Side-chain choices in a minibinder against RsfS

A binder at this site on the ribosomal silencing factor RsfS from Oscillospiraceae faces a mixed surface. Aromatic and aliphatic side chains lie among charged ones, and covering the former can strip water from the latter.

Target sequence: MTSREMAQKVAELLDSKKAKEITAIEIRDLTTIGDYFVIASGGSNAQVKALSDAVEEGMTALGFEPRRIEGYQSAMWIVLDYYDVIVHIFLDQTREFYSLERLWADAPRVDLGLKTD

Starting minibinder, 82 residues: SSRINSAEQLAAFARNLKEFVDEAERSGAPSDTLEAVAVQAERVVARFERRWARGELDERHLRALDALYDPARRVRGIVDRQ

Predicted complex (target, then binder):
């Protein structure tokens, strides 16, 4: 599975659990940290944890384990590090405070092909 | 693909970096994310310093680049203290 396919799969898992504002950013040419950020948000701490659980469960079923998960306990900003794909799951207001994706505003966005409802 | 090139784009990056670092100093941030931001800031600085050495930056670019140094140093400082 390529890192692009992995980013797509993560986005689909987040979408299946109704994550908001799912965005994938291609960072491979800008940094050595990874190839993609996948960023999404939830409206409550419980939803943020559920989104994280859905990603982890779906990825484990495909044979992938994260290098690290950070922020799960507070569930204001959970990061799941799948080496080439870094998943960021924010509580809505936390996403606004940090505005992380603005630091890559000019990076290519990935067309995820998700149904927009 | 349009990377950061214009003086306005560089200035916007500097403002966004400062805002991120201000919040990270106040509330914390995951360590992998701090490293990613530090590396991104350092890459932008290095790229524009190379252009400066080649005589390719106008005064607006130089002001924007100057605005990057404090927040770039600050985010690296957070990373190094972990």
């Amino acid at each position: 599975m390529t890192s692009r396919e992995m980013a797509q799969k993560v986005a689909e898992l987040l979408d299946s659990k109704k994550a908001k504002e799912i965005t994938a950013i291609e960072i491979r040419d800008l940094t050595t940290i990874g190839d993609y950020f996948v960023i999404a948000s939830g409206g409550s701490n419980a939803q943020v944890k559920a989104l994280s659980d859905a990603v982890e469960e779906g990825m484990t079923a495909l044979g992938f384990e994260p290098r690290r998960i950070e922020g799960y306990q507070s569930a204001m900003w959970i990061v799941l590090d799948y080496y080439d794909v870094i998943v960021h799951i924010f509580l809505d207001q936390t996403r606004e405070f940090y505005s992380l994706e603005r630091l890559w505003a000019d990076a290519p966005r990935v067309d995820l092909g998700l149904k927009t409802d | 693909s349009s990377r950061i090139n214009s003086a306005e784009q560089l200035a916007a990056f500097a403002r966004n970096l400062k805002e991120f670092v201000d919040e990270a100093e106040r509330s914390g941030a995951p360590s992998d994310t701090l490293e990613a931001v530090a590396v991104q800031a350092e890459r932008v600085v290095a790229r524009f310093e190379r252009r400066w050495a080649r005589g390719e930056l106008d005064e607006r670019h130089l002001r924007a680049l100057d605005a990057l140094y404090d927040p770039a140093r600050r985010v690296r400082g957070i990373v190094d203290r972990q």

All structures and changes in binding here come from computation, not experiment. Each mutant is compared with the parent sequence, the best design so far. Target residues are labelled as such, and all others belong to the binder.

Is R3Y+Q9R tolerated without loss of affinity?

Prediction: No, much affinity is lost. In the N-terminal loop, R3 hydrogen-bonds to the backbone of target D29, whereas tyrosine rests against target L30. Position 9 in helix 1 only grazes target D106 either way. The missing bond may matter, but neither substitution is tested alone.

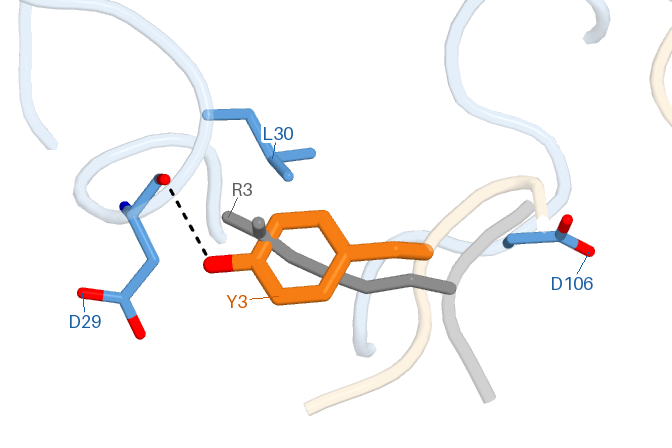
R3Y near target D29, L30 and D106, with the old side chain gray, the new one orange and target residues blue. In every panel, a dashed line is a polar contact in that particular model; only those that persist from model to model count as bonds in the text.

Does D32V+Q40H help or hurt?

Prediction: It helps, and this mutant becomes the parent sequence. In helix 2, D32 forms a salt bridge with target R68 but sits near the acidic target residues E70 and D81. Valine gives up both attraction and repulsion to pack against target I86. Further along, H40 keeps glutamine's contact with target W104, adds target L30, and hydrogen-bonds to target D106 instead of the target L103 backbone. Charge relief and added packing may both contribute.

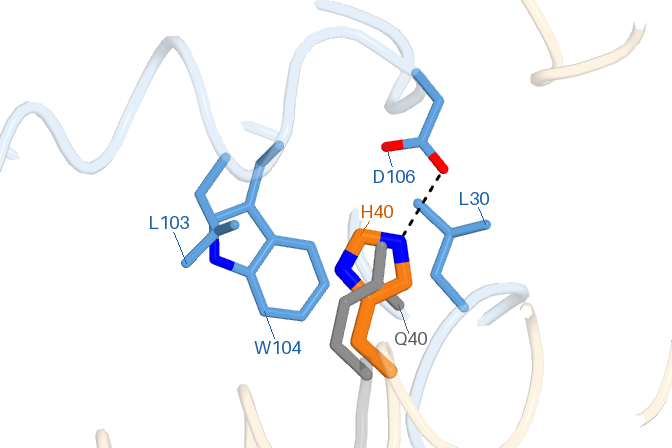
Q40H with target L30, L103, W104 and D106.

Does binding rise after V32I?

Prediction: No, it stays about flat. Isoleucine still meets target I86, reaches target I33 and makes a backbone hydrogen bond to target E70. These additions bring no clear benefit, so valine stays.

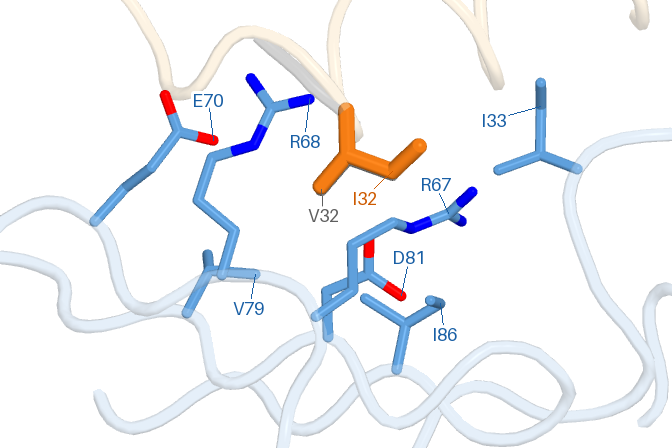
V32I with target I33, E70, I86 and their neighbours.

Does E23L give a binder at least as good as the parent sequence?

Prediction: Yes, it surpasses the parent and is carried forward. In helix 1, glutamate lies against target Y98 alone, while leucine contacts both target F97 and Y98. A nonpolar side chain probably suits these rings because it covers them without the cost of desolvating a charge.

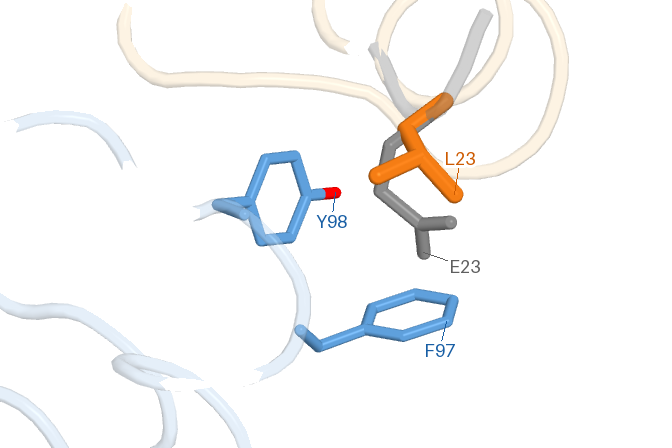
E23L beside target F97 and Y98.

Can V32R+T33Y be introduced without sacrificing binding?

Prediction: Yes, binding should hold steady. R32 keeps the contact with target I86 and forms a salt bridge with target D81, but approaches the positive target R67. Next door, Y33 adds target F37 and W104 to threonine's partners, target W77, H88 and L100. Repulsion or desolvation may offset the gains, and the pair is not kept.

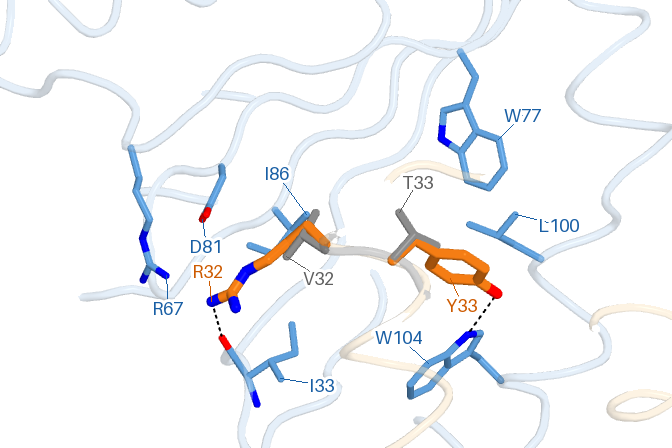
V32R+T33Y among target residues including R67, W77, D81 and W104.

Is the effect of Q9S on affinity enhancing, neutral or detrimental?

Prediction: Neutral. Neither glutamine nor serine makes a lasting target contact from this helix 1 position, so shortening it presumably costs little.

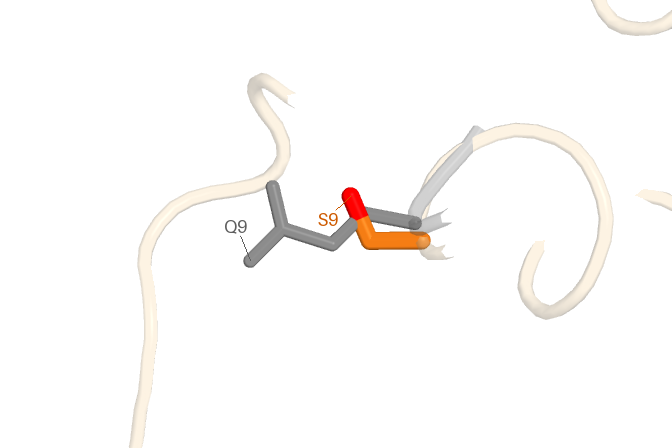
Q9S, with no target residue near enough to show.

Is E19G+A24E tolerated with affinity intact?

Prediction: No, affinity drops sharply. Glycine loses a marginal contact with target R102, and position 24 skims target Y98 before and after. Contacts explain little here. Glycine may destabilize helix 1, or glutamate may fit poorly in alanine's place.

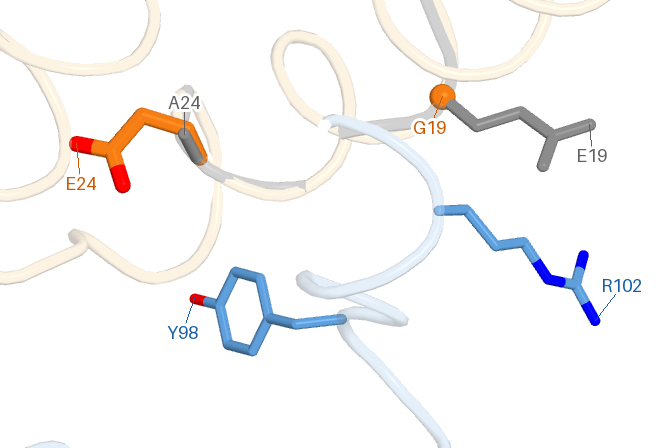
E19G+A24E near target Y98 and R102.

Does G28N+P30A help or hurt?

Prediction: It hurts. In the loop between helices 1 and 2, N28 lacks glycine's backbone hydrogen bond to target Y98. A30 retains proline's contacts with target E70 and V79 but loses target W77. Glycine permits unusual backbone angles and proline restricts them, so either substitution could disturb the turn.

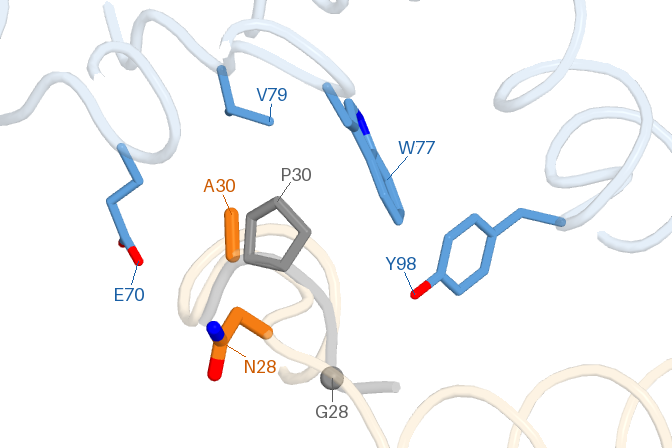
G28N+P30A with target E70, W77, V79 and Y98.

Does binding increase with E19D?

Prediction: No, it is essentially level. The shorter acid loses a glancing contact with target R102, which suggests that this contact contributes little.

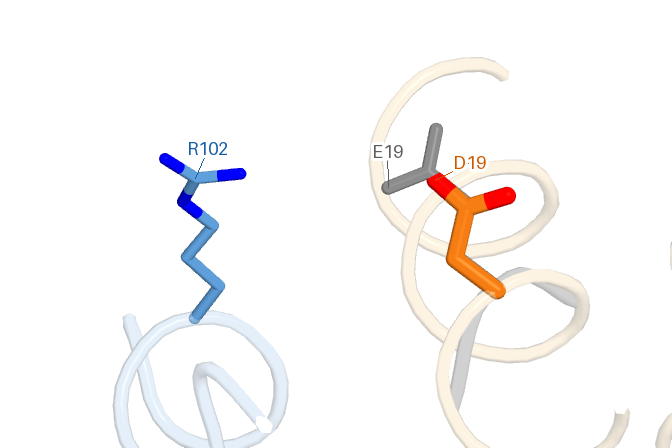
E19D near target R102.

Is S1A+N16S at least a match for the parent sequence?

Prediction: Yes, it matches the parent without replacing it. At the N-terminus, alanine trades a hydrogen bond to the target A107 backbone for packing on that residue. In helix 1, N16 lies against target R102, while serine only brushes it and target L103. Neither original interaction appears essential.

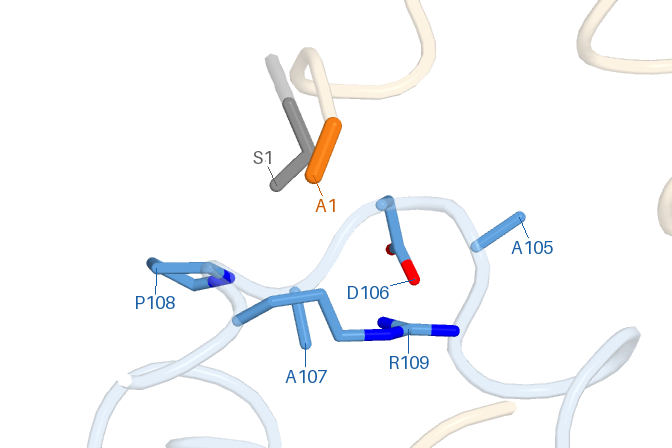
S1A beside target A105 through R109.

Can F20Y+L23V be made without weakening binding?

Prediction: No, binding likely drops. From helix 1, F20 nestles among target W77, Y98, L100 and L103, and tyrosine loses target W77 and L100. V23 still touches target F97 and Y98. The hydroxyl may suit this hydrophobic patch poorly, although valine's shorter reach and lower helix propensity could also be responsible.

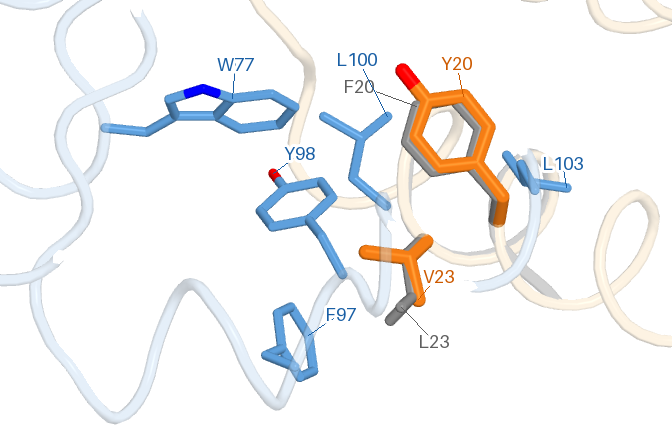
F20Y+L23V with target W77, F97, Y98, L100 and L103.

Is S2F+H40Y enhancing, neutral or detrimental for affinity?

Prediction: Neutral. In the N-terminal loop, S2 grazes target D106, whereas phenylalanine rests on target P108. Y40 preserves packing with target L30 and W104 but loses histidine's hydrogen bonds to target D106 and the target L103 backbone. New contacts elsewhere, including a bond from Q9 to target D106, may compensate.

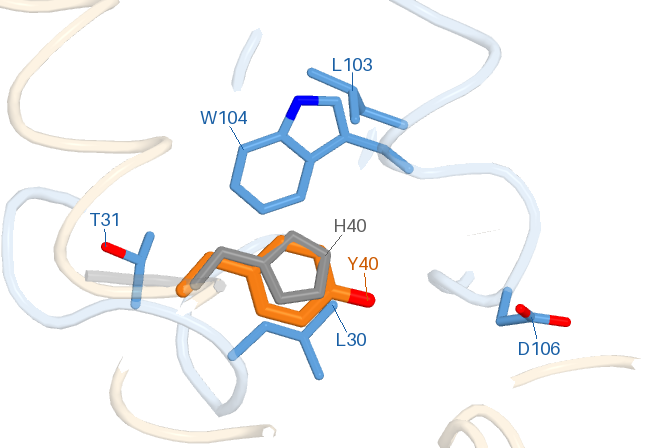
H40Y with target L30, T31, L103, W104 and D106.

Is S27Y+V37T tolerated without loss of affinity?

Prediction: Yes, affinity even improves, and this becomes the parent sequence. At the end of helix 1, S27 scarcely reaches target Y98, while tyrosine lies against target F97. In helix 2, T37 exchanges valine's packing on target L103 for light contact with target L103 and W104. N16 also gains a hydrogen bond to target R102. Aromatic packing is a plausible cause, but neither substitution is isolated.

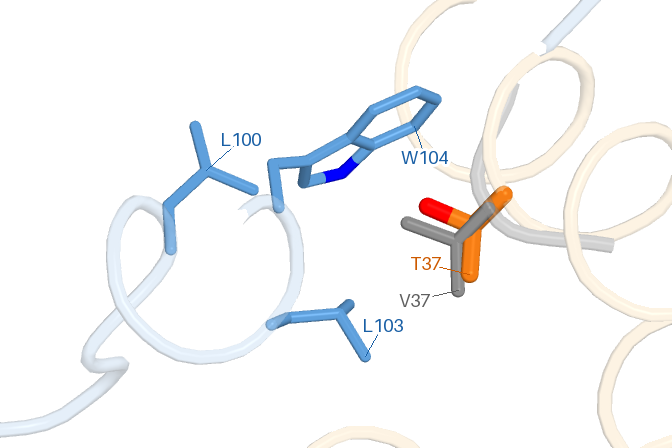
V37T near target L100, L103 and W104.

Does A24L help or hurt?

Prediction: It hurts. Alanine has no stable target contact and leucine merely skims target Y98, so the contacts do not explain the loss. Together with the mutant containing A24E, this suggests that larger side chains fit poorly here in helix 1.

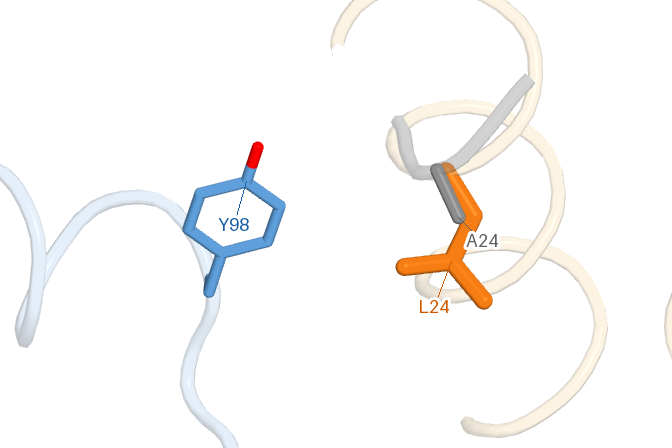
A24L near target Y98.

Does binding rise after S31V?

Prediction: No, it stays roughly flat. At the start of helix 2, valine gives up serine's side-chain hydrogen bonds to target R68 and E70. It packs against target E70 and keeps the backbone bond to it, which may be enough.

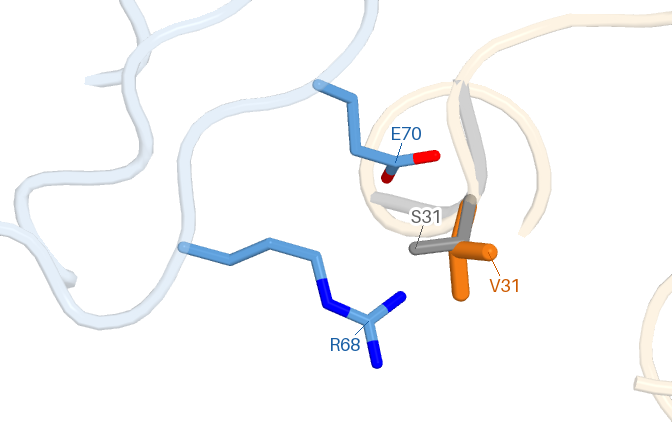
S31V beside target R68 and E70.

Does V39D+V75I clear the bar set by the parent sequence?

Prediction: Yes, it draws level, and the parent stays. In helix 2, V39 packs along target T31, T32 and I33, whereas aspartate hydrogen-bonds to target T31 and T32. This target loop seems to accept either chemistry. Position 75 in helix 3 has no persistent target contact in either form.

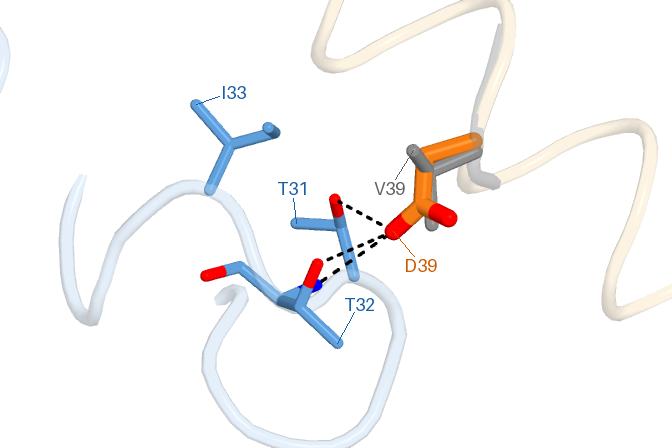
V39D with target T31, T32 and I33.

Can S1Q be used without giving up binding?

Prediction: Yes, binding should hold. Serine only flanks the target loop from A105 to R109, and glutamine makes no lasting contact, so little seems to be at stake.

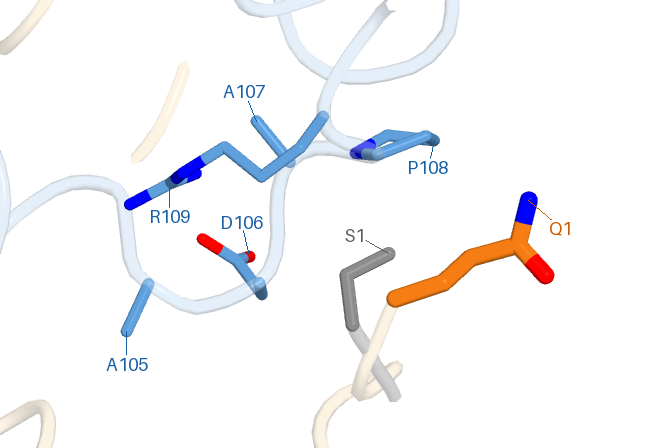
S1Q near target A105 through R109.

Is N16S alone enhancing, neutral or detrimental?

Prediction: Neutral. Serine keeps the contact with target L103 but loses both the hydrogen bond and the packing with target R102. Water may replace that bond at little cost.

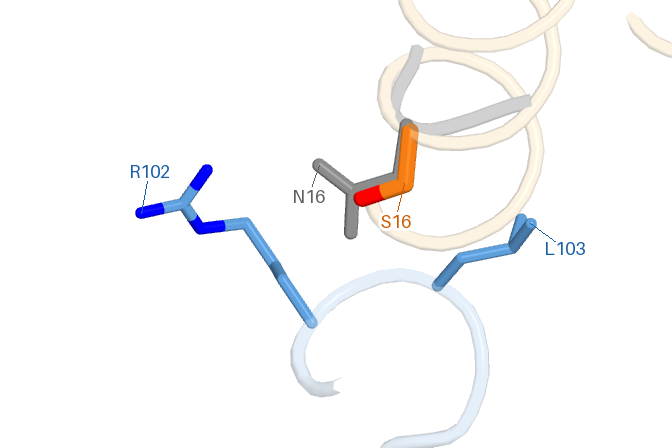
N16S beside target R102 and L103.

Is P30L tolerated with affinity intact?

Prediction: No, affinity is lost. Leucine meets target E70, W77 and V79 just as proline does, but F20 loses target W77 and V32 loses target D81. Proline's rigid ring may therefore help position the flanking helices.

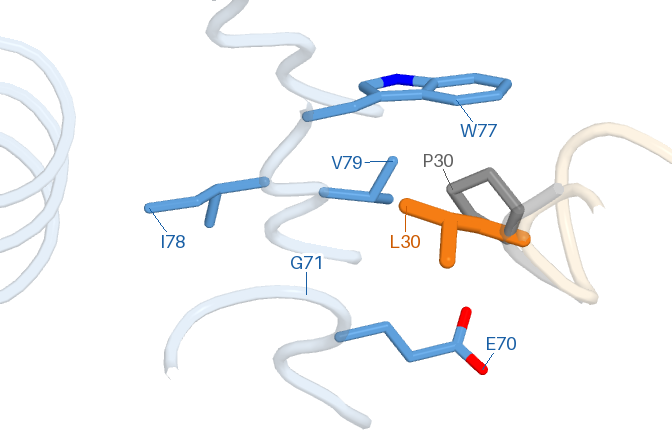
P30L with target E70, G71, W77, I78 and V79.

The best design in the series carries E23L+S27Y+D32V+V37T+Q40H. It is predicted to bind far better than the start, and its interface is modelled with confidence.

Final sequence: SSRINSAEQLAAFARNLKEFVDLAERYGAPSVTLEATAVHAERVVARFERRWARGELDERHLRALDALYDPARRVRGIVDRQ

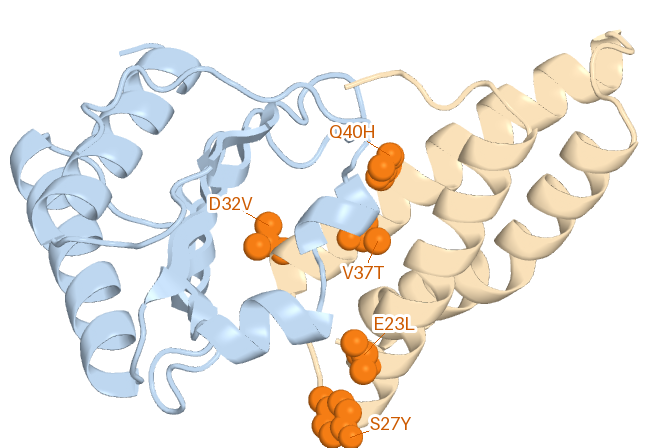
The final complex, with the target pale blue, the binder pale orange and side chains that differ from the start as orange spheres.

The predictions favor a hydrophobic face on helix 1, with F13 and L17 on target L103, F20 among target W77, Y98 and L103, and L23 and Y27 over target F97. They favor G28 and P30 in the connecting loop. On helix 2, they favor an aliphatic residue at 32 against target I86 and a ring at 40 against target L30 and W104, with T33 and A36 packing between them. Positions 1, 16, 31 and 39 accept the alternatives tried.

They argue against glutamate at 23, bulk at 24 and replacing P30. Aspartate at 32 and the substitutions R3Y, Q9R, E19G, F20Y, L23V and G28N also warrant caution, although that evidence comes only from paired changes.